The target is HspQ, a bacterial heat shock protein; the chain shown may be one domain of it. The binder is a nanobody, a single antibody domain that reaches its target mainly through three loops, CDR1, CDR2 and CDR3. Both chains are numbered sequentially from their first residue.

Target sequence: MKTAKFAIGQVVRHRLFSFRGIIFDVDPQFANTEEWYQSIPAEVRPNKDQPFYHLLAENSETEYIAYVSEQNLLEDDSDEPVRHPQIRDLFDRRPDGHYEPKRQSRH
Starting nanobody: QVQLQESGGGLVEAGGSLRLSCLGSGLTAAINTMGWFRQAPGKEREFVASIDRILGRTNYADSVKGRFTISRDNAKNTVYLQMSSLKPEDTAVYYCAGNLYDGRQVWGQGTQVTVSS

In silico complex, binder last:
């Protein structure tokens, strides 16, 4: 699949596990290491030939960066703000609750 | 199975520096994001810094920006936290942690950092 289903700034949640986040980057297909891929149990291992998303993620415990296949993401329509500390550096939150990317770097 | 082990903690005077190390063993490739957290007595554990394996992107809590630097040496399976301009408020047990594919975290045992005034 060449066309990504989700966009940068969109809030998504994981289909199987209890975390969600804001997309800040997209790979057209799997771009992590084979070792990481093989560390996923086979019964939940995603197809490599699809978009993979980098998330500013949160769960009930912490904030981190997650890497998730398109097949495992759902829209998160809750309008609840994501708590990740890096959001302020990368996005402006609009009045309607959507996140719009800032200019990332200059130097 | 992944195991994380911190080292480098100790007693240091305010304004001083320390470098913490987090050595990974086992299936270290299973962890994409590595980070540092800290917990002072009577307080909740708080995020300090993180570094992403794929993008190399770093992230810092506001309280440590400009003073702490996270880095990694993939050949040694080690993540570092260089702490400078230390303050008594930085006194805490510092933990290394990593996240698995499903969001679960792997934690080290912690290393004590004490900053005297």

The site combines helix residues W36 and S39, strand residues H54 and Y64 to V68, and loop residues such as F17, F19, P41, N59 and T62. It is rich in aromatic and greasy surface, with polar groups in between. The starting nanobody lays CDR2 near H54 and I65, and CDR3 across F17, P41 and Y64. Every structure and every binding effect described here comes from computation, and none has been measured. The starting nanobody is the first reference, and a variant replaces it only when it is predicted to do better.

Q: In CDR1, A30K puts a long, positive side chain near the target's W36 and S39, and T33I swaps a small polar residue for a greasy one. What does the pair do?

A: It underperforms the reference in silico, so the reference stays. The old A30 makes only slight contact, while T33 hydrogen-bonds to the backbone of the target's I65. The variant's placement is too uncertain to read new contacts from. One plausible factor is that isoleucine has no hydroxyl with which to keep that bond, but the two substitutions are not separated.

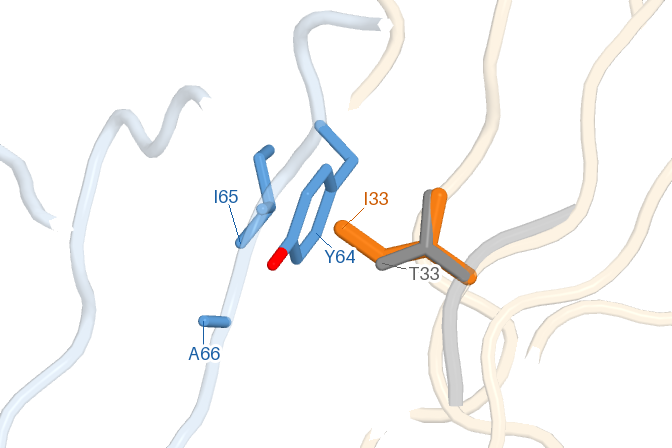
T33I laid onto the earlier design's pose, with the old side chain gray, the new one orange and the target's Y64, I65 and A66 blue. In every panel, a dashed line is a polar contact in that particular model; a bond that most other predictions lack is treated as absent in the text.

Q: R53K in CDR2 keeps a positive charge, and G103L in CDR3 gives a bare glycine a greasy side chain. Does the reference change?

A: No, the predicted effect is negative. In the reference, R53 only grazes the target's T33, while the backbone of G103 hydrogen-bonds to the target's N59. The model offers no dependable pose for either new residue. Leucine's added bulk at a tight contact may be the trouble, though R53K cannot be cleared.

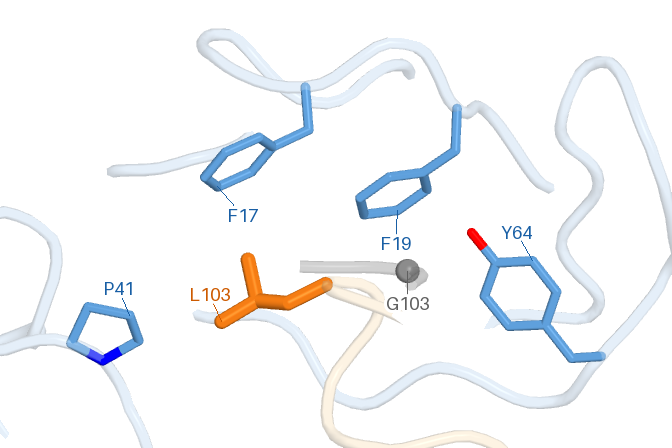
G103L, with the target's F17, F19, P41 and Y64.

Q: N59Q lengthens a polar side chain in CDR2, and N99D turns a neutral one in CDR3 negative. How does this round fare?

A: The modelled interface deteriorates, and the reference is kept. Before the change, the binder's N59 rests against the target's Q86 and N99 against Y64. Neither replacement is placed reliably, so the contacts cannot say which one hurts. The new negative charge at 99 is a possible cause.

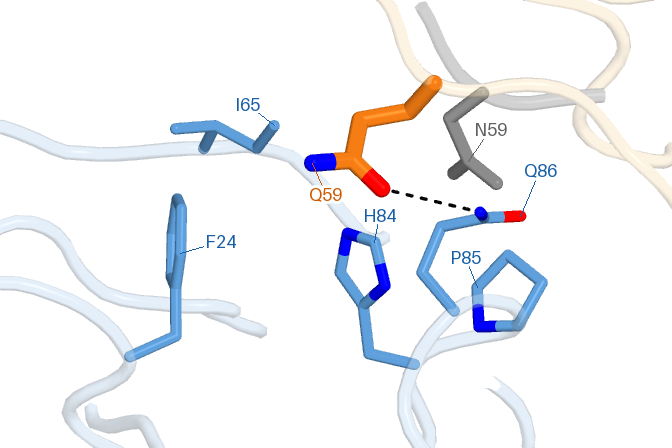
N59Q, with the target's F24, I65, H84, P85 and Q86.

Q: N59Q returns, now beside Y101W in CDR3, which trades one large aromatic side chain for another. What follows?

A: The predicted effect is neutral, and the reference stands. Q59 still lies against the target's Q86 and also hydrogen-bonds to it. W101 covers the same residues as Y101 did: F17, W36, I40, P41 and V44. Two broad aromatic rings probably serve this greasy patch about equally well. N59Q also looks tolerable here, which casts more suspicion on N99D in the previous round.

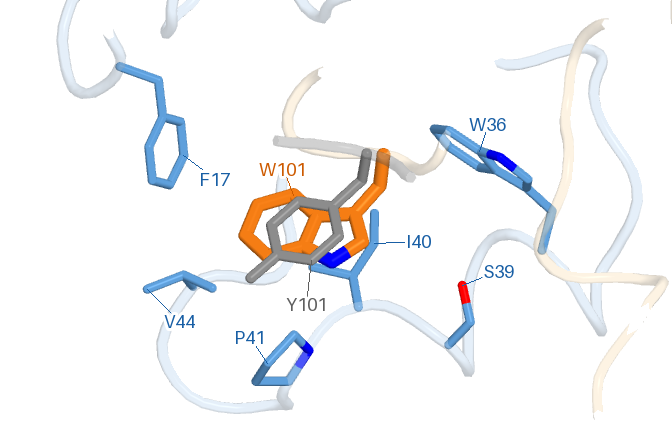
Y101W, with the target's F17, W36, S39, I40, P41 and V44.

Q: T58S trims a CDR2 side chain, and Q105T puts a shorter polar residue into CDR3. Where does the pair land?

A: It outperforms the reference in silico by a wide margin and becomes the new reference. T58 only brushes the target's Q86, and S58 makes no lasting contact. Q105 leans on T62, whereas T105 leans on it and also hydrogen-bonds to the target's N59 and T62. The binder's W107 now touches T62 too. A compact side chain with a hydroxyl seems to suit this polar corner, although T58S is never tested apart from Q105T.

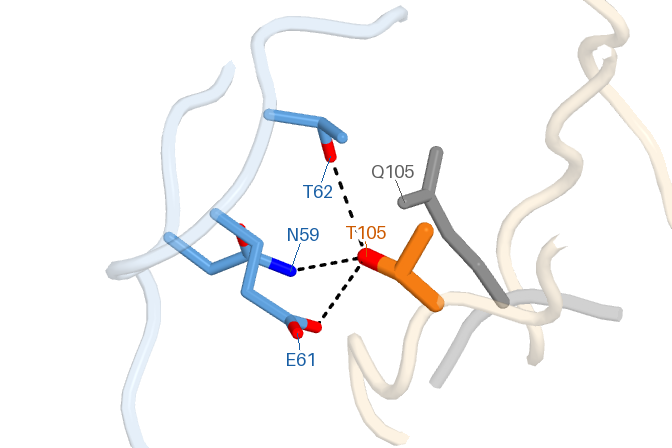
Q105T, with the target's N59, E61 and T62.

Q: D102S, alone in CDR3, removes a negative charge but keeps a small polar side chain. Does it matter?

A: Barely: the predicted effect is close to zero, and the reference is unchanged. S102 sits against the target's F17 just as D102 does, while the binder's I54 loses its contact with H54. The charge itself appears dispensable, which is reasonable beside an uncharged phenylalanine.

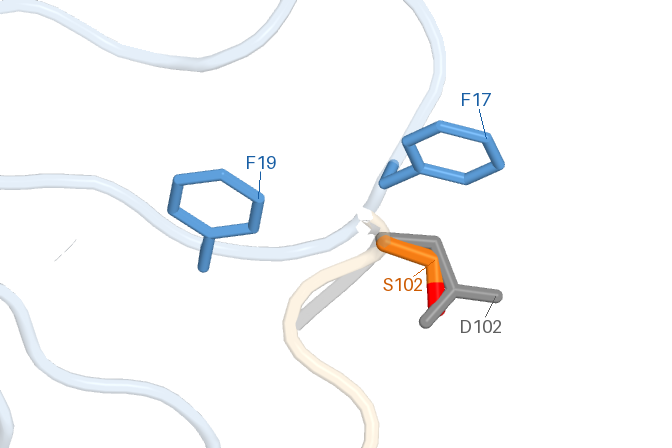
D102S, with the target's F17 and F19.

Q: Three substitutions arrive together: A29S in CDR1, and Y101F and T105Y in CDR3. Y101F drops a hydroxyl, while T105Y adds a large ring. What is the result?

A: The variant underperforms heavily in silico, and the reference holds. It had A29 against the target's E35, Y101 against F17, I40 and P41, and T105 bonded to N59 and T62. No new position is modelled with confidence. Tyrosine may be too bulky for the spot that threonine fills, but the blame cannot be divided among the three.

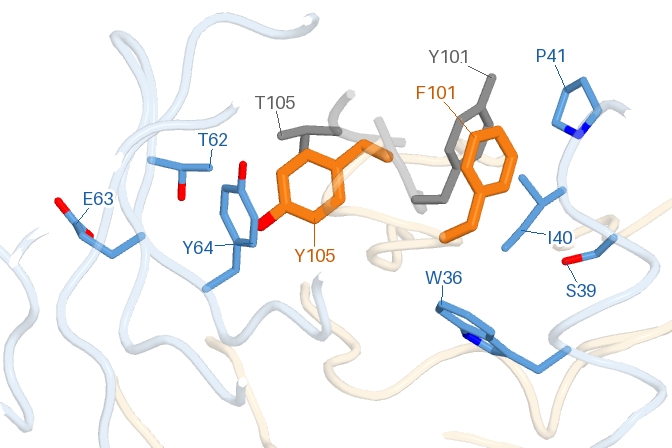
Y101F and T105Y, with the target's W36, S39, I40, P41, T62, E63 and Y64.

Q: D102V tests the same CDR3 position again, this time with a greasy side chain. Is it as harmless as serine?

A: No, it underperforms the reference, which stays. V102 touches the target's F17 and adds P41. Elsewhere, the binder's N32 gains W36, and Y101 gains a hydrogen bond to N72 but gives up P41. This contact tally does not explain the loss. Since serine is tolerated, the lack of any polar group on valine is a reasonable suspect.

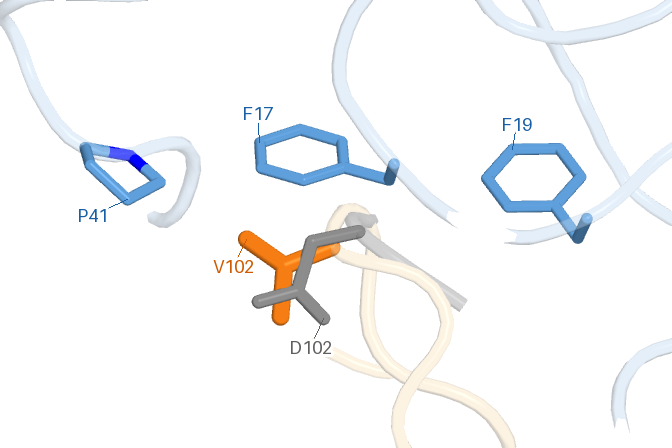
D102V, with the target's F17, F19 and P41.

Q: L27W enlarges a CDR1 side chain, and D102G removes one from CDR3. What happens?

A: The modelled interface deteriorates, and the reference remains. W27 gains firmer contact with the target's S39, which L27 hardly reaches. G102, however, keeps only a faint touch on F17 and F19. Glycine has no side chain to offer there, which may cost more than the tryptophan brings, though neither substitution is isolated.

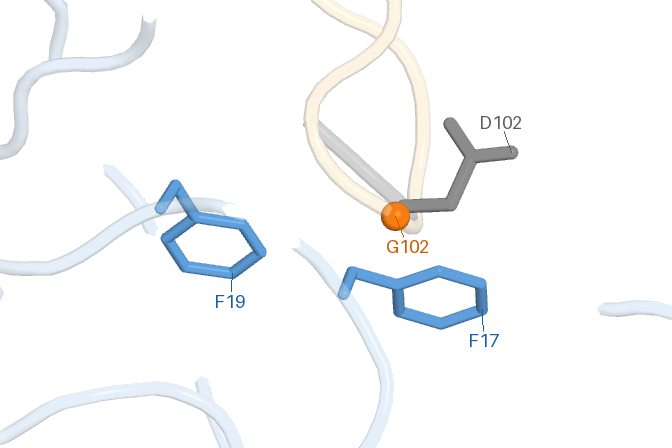
D102G, with the target's F17 and F19.

Q: T33I comes back in CDR1, joined by L55N, which makes a greasy CDR2 position polar. Does the new partner help?

A: The predicted effect is again negative, and the reference is kept. I33 leans on the target's I65 but loses the hydrogen bond to its backbone. N55 holds none of L55's contacts with F24 and H54. The binder's I54 also leaves N32, H54 and Y67 for T33, while L27 gains S39 and N32 gains W36. Threonine's missing hydroxyl fits both rounds with T33I, but L55N may share the cost.

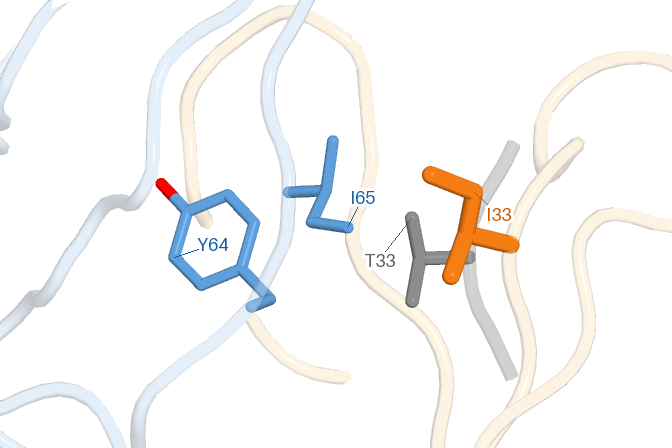
T33I, with the target's Y64 and I65.

Q: Proline goes into two loops at once, as A29P in CDR1 and D102P in CDR3. How does the variant compare?

A: It falls far behind the reference in silico, and the reference does not move. A29 had touched the target's E35, and D102 had touched F17. The variant has no pose worth trusting, so its contacts explain little. Proline, like valine, lacks the polar side chain that aspartate and serine share at 102. A29P may matter just as much.

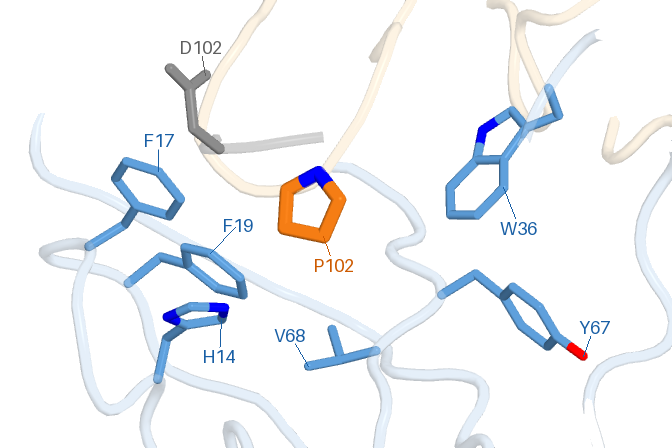
D102P, with the target's H14, F17, F19, W36, Y67 and V68.

Q: This round combines N59H in CDR2 with N99W and Y101V in CDR3. What does the model make of it?

A: It predicts a large negative effect, so the reference stays. That reference has N59 bonded to the target's Q86, N99 bonded to T62 and resting on Y64, and Y101 lying on F17, I40 and P41. None of the replacements is placed convincingly. Valine is smaller than tyrosine and not aromatic, a likely weakness at 101, but three changes at once leave the cause open.

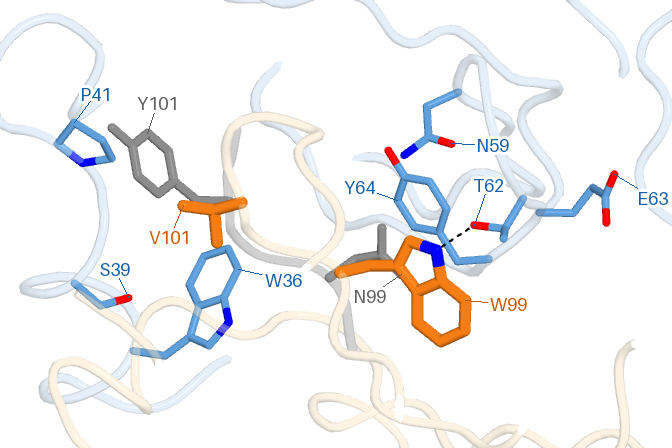
Y101V and N99W, with the target's W36, S39, P41, N59, T62, E63 and Y64.

Q: D52Y acts alone in CDR2, replacing a small negative side chain with a large aromatic one that carries a hydroxyl. Is this an improvement?

A: Yes, the modelled interface improves, and this variant becomes the reference. D52 touches only the target's I65. Y52 keeps that contact, rests on H54 and hydrogen-bonds to it. Around it, the binder's N32 reaches W36, Y101 reaches V44, and W107 hydrogen-bonds to E61. Tyrosine probably suits the spot because it pairs a broad ring with a polar group.

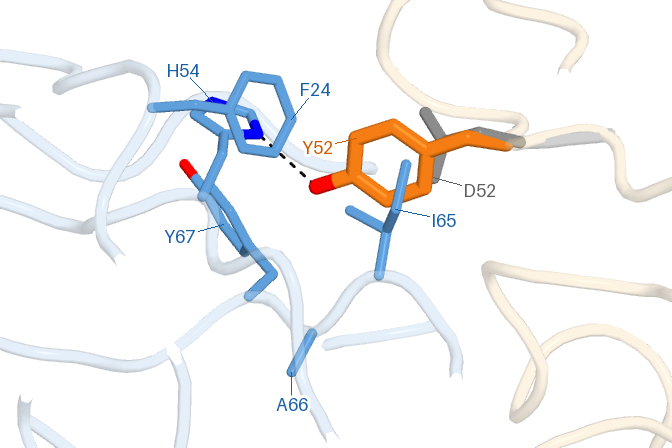
D52Y, with the target's F24, H54, I65, A66 and Y67.

Q: N99F, also alone, replaces a polar CDR3 side chain with an aromatic one next to the target's Y64. Do the two rings make a good match?

A: Not according to the model: the variant underperforms by a wide margin, and the reference stands. F99 touches T62 and Y64, but N99's hydrogen bond to T62 is gone. T105 loses its own bond to T62, and T33 loses Y64. Phenylalanine has no polar group to replace the amide, which likely matters here.

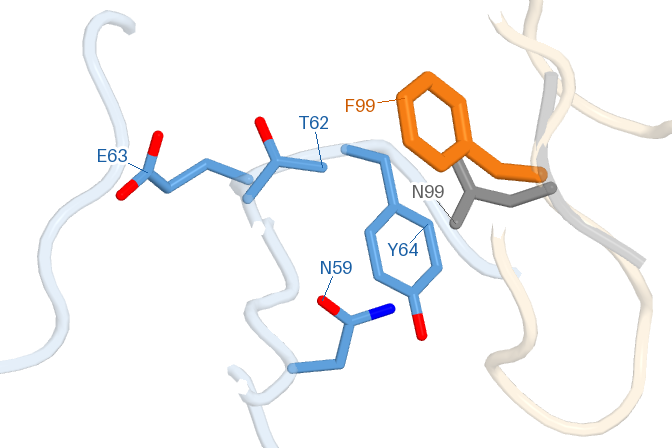
N99F, with the target's N59, T62, E63 and Y64.

Q: Y52V shrinks the CDR2 tyrosine to a small greasy residue, and N59Q appears once more. What is the outcome?

A: The pair underperforms the reference, which is retained. V52 still touches the target's I65 but loses both its contact and its hydrogen bond with H54. Q59 stays on Q86. Nearby, I54 drops H54 and Y67, and L55 drops F24, while N32 gains a bond to the backbone of I65. Valine lacks tyrosine's ring and hydroxyl, and N59Q was neutral beside Y101W, so Y52V is the likelier culprit, without proof.

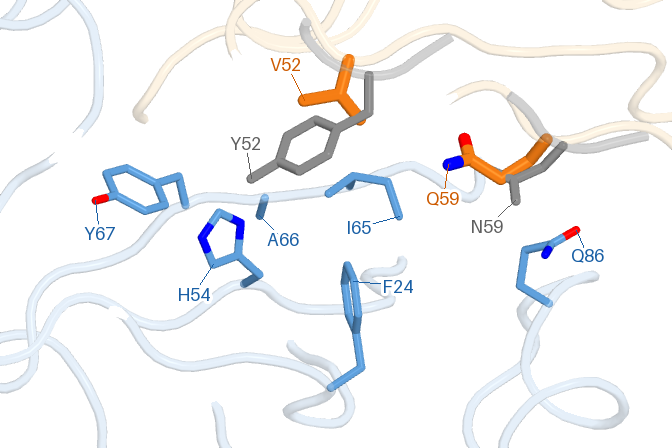
Y52V and N59Q, with the target's F24, H54, I65, A66, Y67 and Q86.

Q: N32F brings a large aromatic side chain into CDR1, while R53L and R57L replace two positive CDR2 residues with greasy ones. How do the three perform together?

A: They outperform the reference in silico and become the new one. The binder's N32 bonds to the target's own N32 and touches W36. F32 instead spreads over F19, W36, Y64, A66 and Y67. L53 and L57 make no steady contact, although R57 had rested on F24. Y52 gains a hydrogen bond to the backbone of A66, while A29 loses E35 and F47 loses P85. An aromatic ring among aromatic neighbors is a sensible reason for the gain, but the leucines' share is unknown.

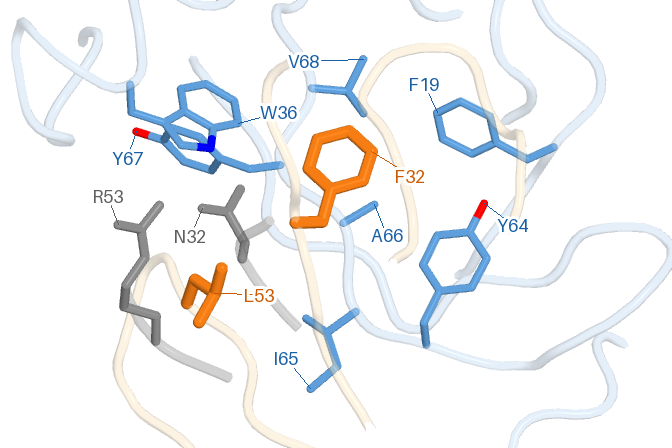
N32F and R53L, with the target's F19, W36, Y64, I65, A66, Y67 and V68.

Q: F32V cuts back that CDR1 ring, and G103F adds one in CDR3. Can one make up for the other?

A: The predicted effect is strongly negative, and the reference is kept. V32 touches only the target's W36. F103 reaches H14, F17, F19, Y64, A66 and V68, and its backbone still bonds to N59, yet this wide contact does not rescue the variant. Y52 loses its bond to the backbone of A66. Valine's smaller, non-aromatic side chain may explain part of the loss, but G103F is not tested apart from it.

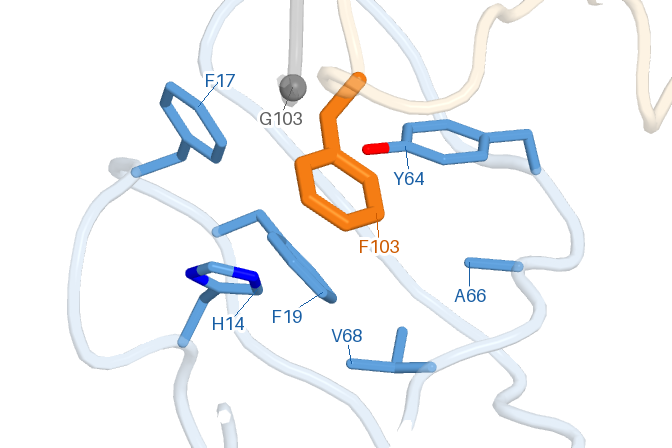
G103F, with the target's H14, F17, F19, Y64, A66 and V68.

The best design overall is therefore the reference that carries T58S, Q105T, D52Y, N32F, R53L and R57L. It is predicted to be far better than the starting nanobody, and its interface is modelled with confidence.

Best design: QVQLQESGGGLVEAGGSLRLSCLGSGLTAAIFTMGWFRQAPGKEREFVASIYLILGLSNYADSVKGRFTISRDNAKNTVYLQMSSLKPEDTAVYYCAGNLYDGRTVWGQGTQVTVSS

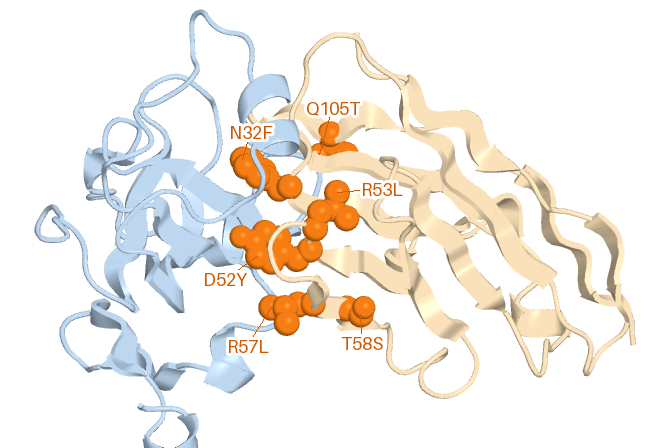
The whole final complex, with the target pale blue, the binder pale orange and the side chains that differ from the start as orange spheres.

Q: What does this target want from a binder?

A: The predictions favor broad aromatic side chains over its greasy surface and compact polar ones in between. At 52, tyrosine is the best supported choice, since D52Y gains on its own by meeting H54 and I65. At 32, phenylalanine covers the ground around W36, Y64 and Y67, though it was tried only in company. At 101, tyrosine and tryptophan look interchangeable against F17 and P41.

The polar positions need more restraint. Asparagine at 99 should stay, because phenylalanine alone is costly there. Threonine at 105 suits N59 and T62, with T58S sharing the credit. Position 102 accepts aspartate or serine, but valine alone does worse. Threonine at 33 and glycine at 103 are best left in place, although each was changed only alongside other residues. The same caution covers leucine at 55, which is worth keeping greasy near H54.

What to avoid, then, is trading a bonded polar group for grease, or shrinking a ring that covers the aromatic patch. Added contact alone is a poor guide: F99 and F103 both touch plenty of target, and both belong to variants predicted to be far worse.